Designing a minibinder for a Meloidogyne DSBA-like protein

How can a small helical protein cover a hydrophobic patch while also accommodating the lysines, arginine and glutamates around it? That is the problem posed by this site on a DSBA-like thioredoxin domain-containing protein from Meloidogyne. All structures and effects on binding described here are computed, not measured.

Target sequence: MSLLHKLPKVTSIDYYFDIVSIPAWILFERFSILKETHKEINFNFRPVHAGTLFTTIGVQVPYTTPNLKKNYFEEQRLFARLHGLNIRTDPETIDNLLDGISSSFHPQCALNMIASKCGFSAFQKISRQFWQRLWVENKALSSQKDLEEALNSSQICLDFNLNENSFSNDEWCNRLNENHREAVEAKFFGIPWTVLHFENDLNSENQAKEFFGIDSWPLICQYLKIPQKMFGDVLLF

Starting binder, 78 residues: MKIAERIEELAESEDPEIFKEAIELFKELFEKYADQNPDGIAYLAYFMIYQADLNDFDELKKELLDFFKEHIKPYFED

The binder meets the target mainly through helices 3 and 4. Each step edits the baseline, meaning the best design so far, and is compared with it. Edits always refer to binder residues.

What do I41→L/Y46→F do in helix 3? The pair underperforms in silico and is dropped. F46 keeps the tyrosine's contacts with target I33, L34, T37 and M230 and adds F231, but positions 4, 41 and 44 lose touch with target F237, and D53 loses its salt bridge to target K125. These losses may outweigh the added packing.

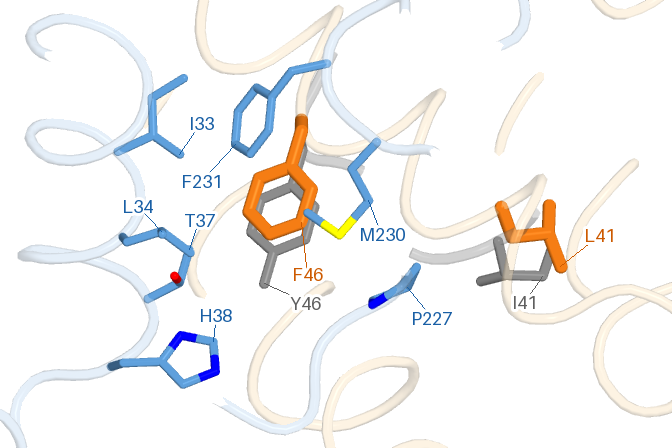
Y46→F/I41→L near target I33, L34, T37 and M230, with old side chains gray, new ones orange and target residues blue. Here and below, any dashes link polar atoms that lie close in one sampled model; only those that persist from model to model count as bonds in the text.

How does Y43→N/D53→G/D56→W fare, in helix 3 and the following loop? It comes out behind in the prediction. N43 trades packing against target F231 for hydrogen bonds to the target's K229 and M230 backbone. G53 and W56 still touch the target, but the aspartates' salt bridges to its K125 and R128 vanish. Losing acids beside this basic patch plausibly hurts, even though binder D58 takes up K125.

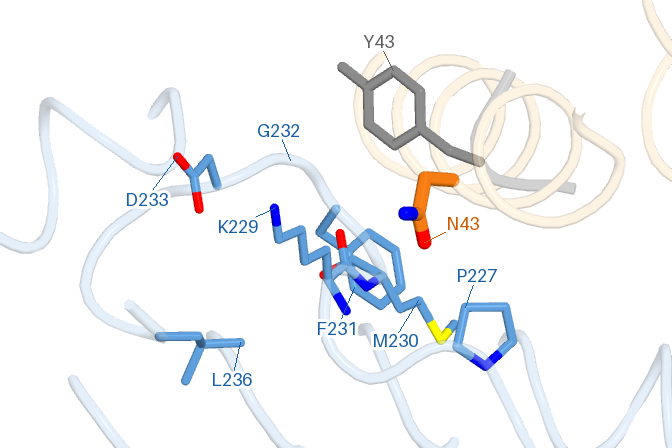
Y43→N beside target K229, M230 and F231.

What about Y43→N/Y50→R? The modelled interaction gets weaker. Both tyrosines lie against target F231 in the baseline, whereas N43 only grazes target P227 and K229, and R50 retains just target I33. Reduced aromatic cover is a likely cost.

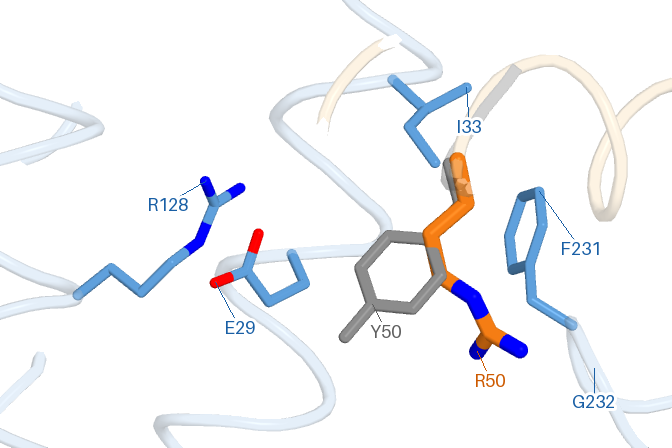
Y50→R near target E29, I33 and F231.

What follows from A4→W/Y43→H/L65→N, across helices 1, 3 and 4? The design is expected to be a far weaker binder. The original residues rest on target F237, F231 and E36, respectively. The edited binder cannot be placed reliably, so its contacts offer no explanation.

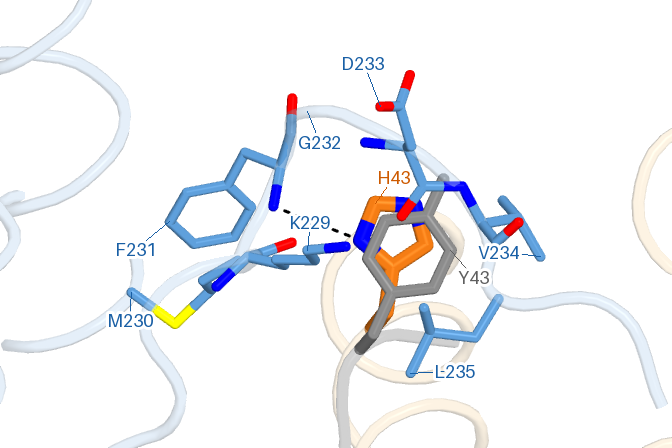
Y43→H with target K229, M230 and F231.

What is the effect of E12→K/E77→D, in helix 1 and the tail? The pair outperforms the start in silico and becomes the baseline. Neither original residue has a stable partner; K12 still has none, and D77 sits near the like-charged target E40. Binder E8 gains packing on target V234 while other contacts lapse, leaving the improvement largely unexplained.

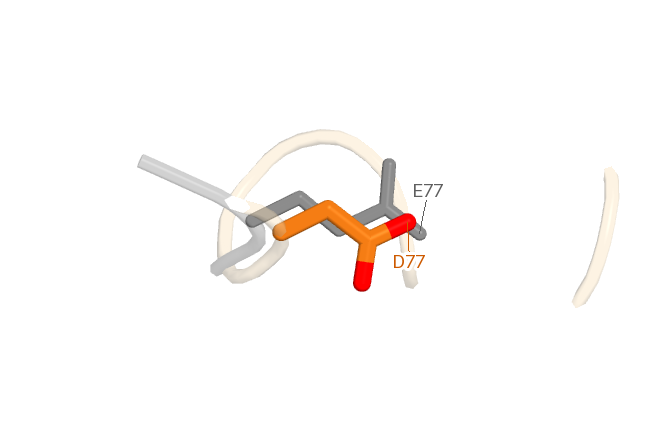
E77→D, with no target residue near enough to be drawn.

How does E14→K/L65→A compare? It is predicted to boost binding, and both edits are kept. Loop position 14 makes no lasting contact either way. In helix 4, A65 touches target E36 as the leucine does, and binder K61 now reaches E36 too. The smaller side chain may make room for that lysine, though its effect cannot be separated from the charge reversal at 14.

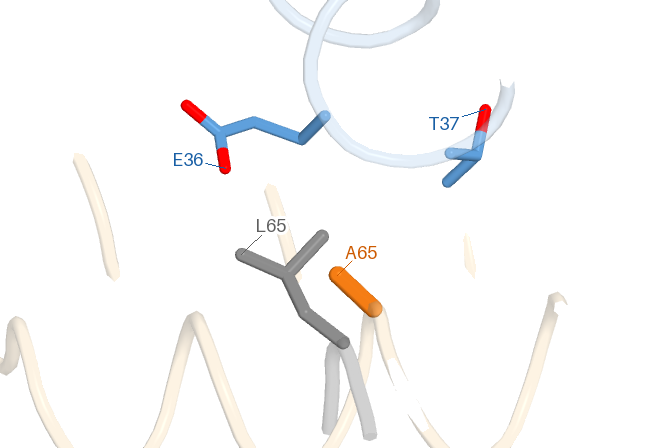
L65→A next to target E36 and T37.

What happens with I49→V/Y50→W/D58→W, in helices 3 and 4? The design comes out far behind in the prediction. Positions 49 and 50 still meet target I33, but W50 lacks the tyrosine's contact with target E29, and W58 newly leans on target K125. The bulky indoles may fit poorly, though these modest contact changes hardly explain so large a drop.

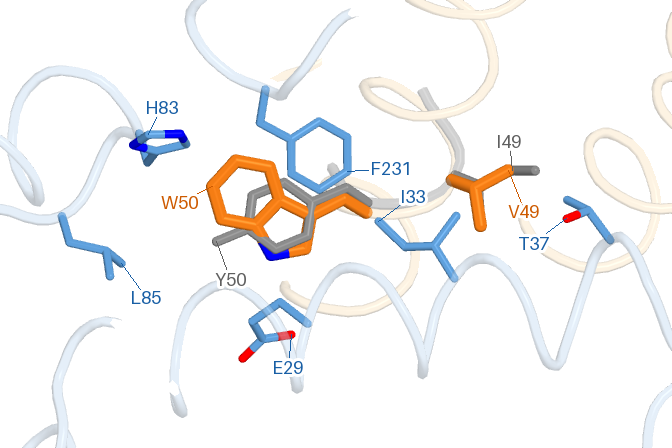
Y50→W/I49→V near target E29, I33 and F231.

And Y43→L/K61→Y/F76→Y, on the same helices? The modelled interaction gets much weaker. The positions still touch target K229, E36 and P227, respectively, but Y61 cannot form the lysine's salt bridge to E36. The binder also shifts, bringing its K62 near target K39. Lost attraction and new repulsion could both contribute.

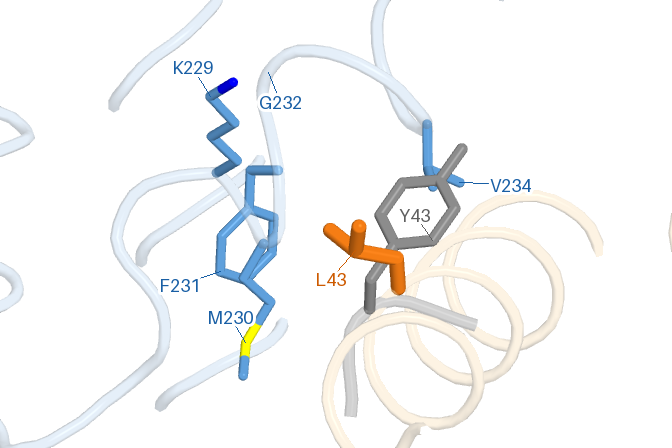
Y43→L beside target K229, M230 and F231.

Where does K20→Q/Y43→N/K69→I lead? It comes out ahead in the prediction, and all three edits join the baseline. Position 20 in helix 2 stays off the interface, and N43 preserves the contact with target K229. In helix 4, I69 replaces an unengaged lysine and nestles against target T37 and K39, while K73 regains a hydrogen bond to the T37 backbone. I69 is the likeliest contributor, since N43 also appears in designs that fall behind, but it is not tested alone.

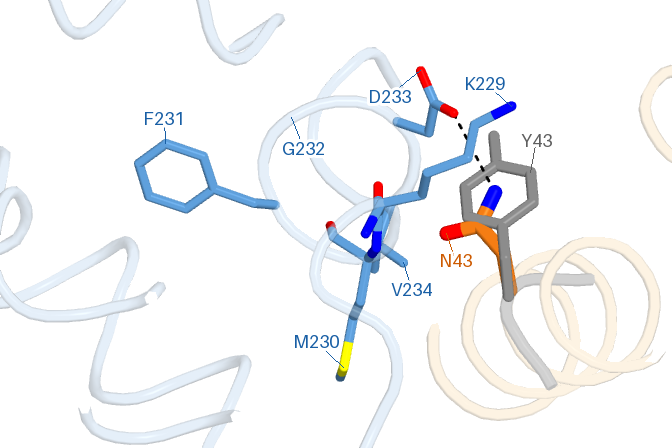
Y43→N near target K229, M230 and V234.

What do D58→L/I69→V do in helix 4? They are predicted to diminish binding. D58 now forms a salt bridge with target K125, which leucine forfeits, and the shorter V69 reaches target T37 but no longer K39. Either loss could be responsible.

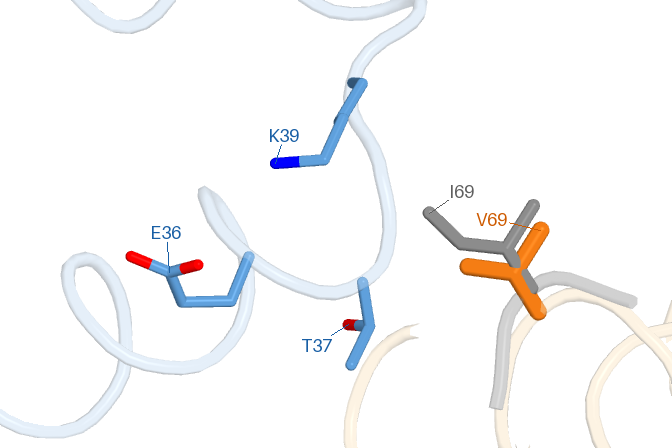
I69→V beside target E36, T37 and K39.

How does the design respond to Y33→E/D78→N? Predicted binding is about unchanged, and the baseline stays. Binder position 33, in helix 2, has no stable partner before or after. At the tail, N78 gives up a hydrogen bond to target H5 and a salt bridge to target K225, suggesting that these peripheral links add little.

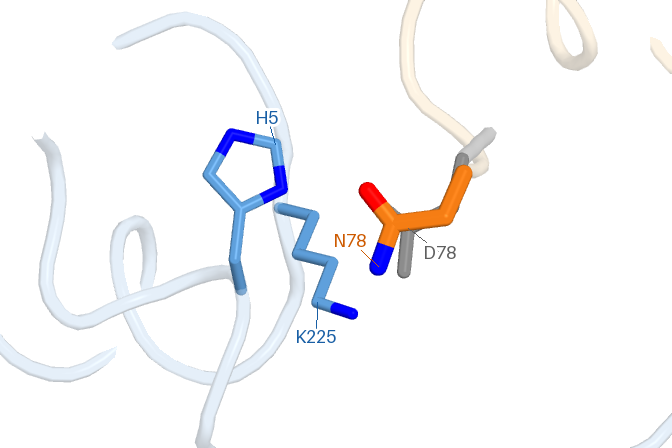
D78→N with target H5 and K225.

What comes of F68→Y/I69→E in helix 4? The pair underperforms in silico. Y68 stays against target T37, but E69 exchanges the isoleucine's packing for a place near the negatively charged target E40. The binder shifts and K73 loses its hydrogen bond to the target backbone, consistent with repulsion unsettling this region.

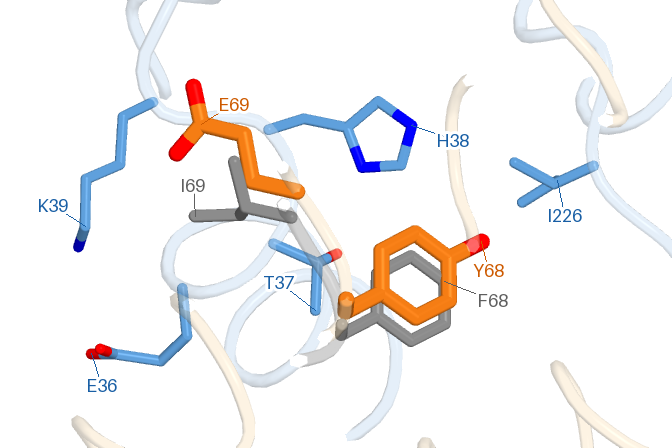
I69→E/F68→Y near target T37, H38 and K39.

How does I49→Y/F68→S/D78→N fare? It is expected to make a weaker binder. Y49 extends from target I33 to E36, while binder K61 and A65 lose their salt bridge and packing there. S68 only brushes target T37, where phenylalanine packs, and N78 again sheds the tail's polar links. Because D78→N also occurs in the neutral step, crowding at 49 or a gap at 68 seems the likelier cause.

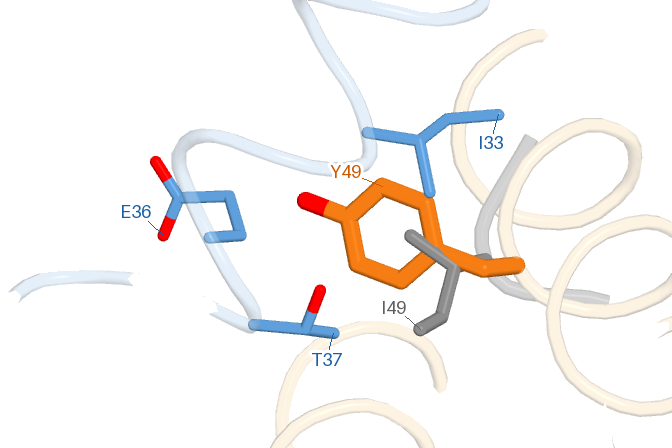
I49→Y beside target I33, E36 and T37.

What about Y50→K/I69→V? The modelled interaction gets far weaker. K50 keeps target I33 but loses E29, despite their opposite charges, and V69 again falls short of target K39. Binder K61 loses its salt bridge and K73 its hydrogen bond. The drop exceeds that of the other step containing V69, which casts suspicion on removing the tyrosine.

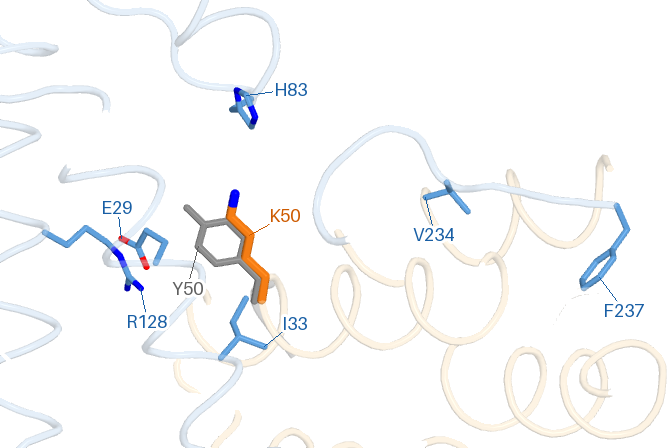
Y50→K near target E29, I33 and R128.

What is the result of L54→D/K73→Y, in helices 3 and 4? The pair is predicted to diminish binding sharply. D54 scarcely reaches target R128, so the leucine's packing is lost with no salt bridge in return. Y73 still touches target H38, but replaces the salt bridge to target E40 with a hydrogen bond and releases the T37 backbone. Both changes plausibly cost something.

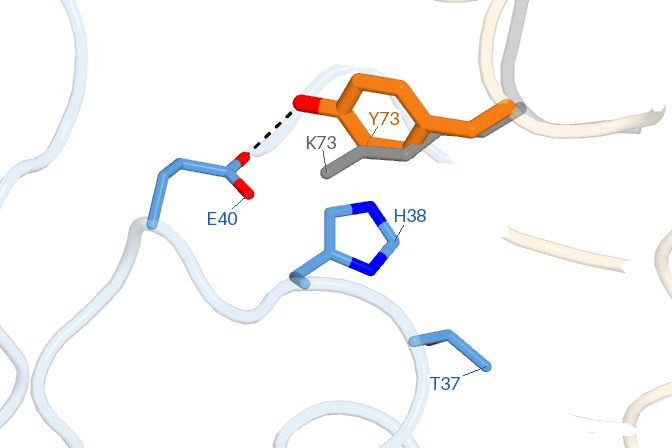
K73→Y beside target T37, H38 and E40.

Which design is best overall? It carries E12→K/E14→K/K20→Q/Y43→N/L65→A/K69→I/E77→D and comes out far ahead of the start in the prediction, with a confidently modelled interface.

Final sequence: MKIAERIEELAKSKDPEIFQEAIELFKELFEKYADQNPDGIANLAYFMIYQADLNDFDELKKELADFFIEHIKPYFDD

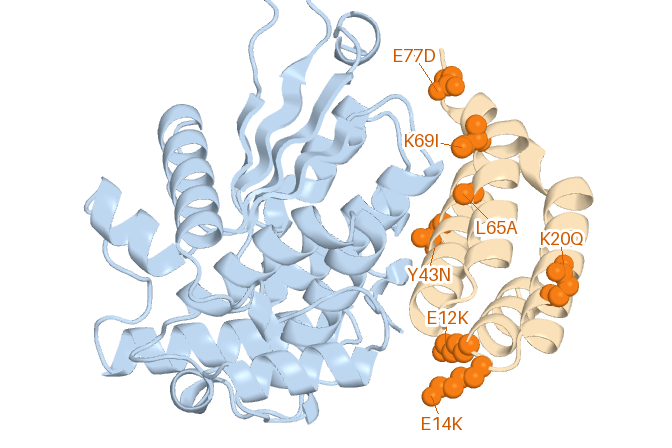
The whole final complex, with the target pale blue, the binder pale orange and side chains that differ from the start as orange spheres.

So what does this target want from a binder? Since edits always come in groups, preferences at single positions are inferences. On helix 3, the predictions favor Y46, I49 and Y50 as aromatic and aliphatic cover around target I33, with L54 against target R128. On helix 4, they favor a small A65 beside target E36, and hydrophobic F68 and I69 over target T37. Around this core they favor complementary charges: acids at binder positions 53, 56 and 58 facing target R128 and K125, and lysines at 61 and 73 facing target E36 and E40. The acid at 78 appears dispensable. They disfavor designs that replace Y50 with a basic residue or tryptophan, shrink 68 or 69, put an acid at 69, or trade the salt bridges around the core for aromatic or hydrophobic side chains.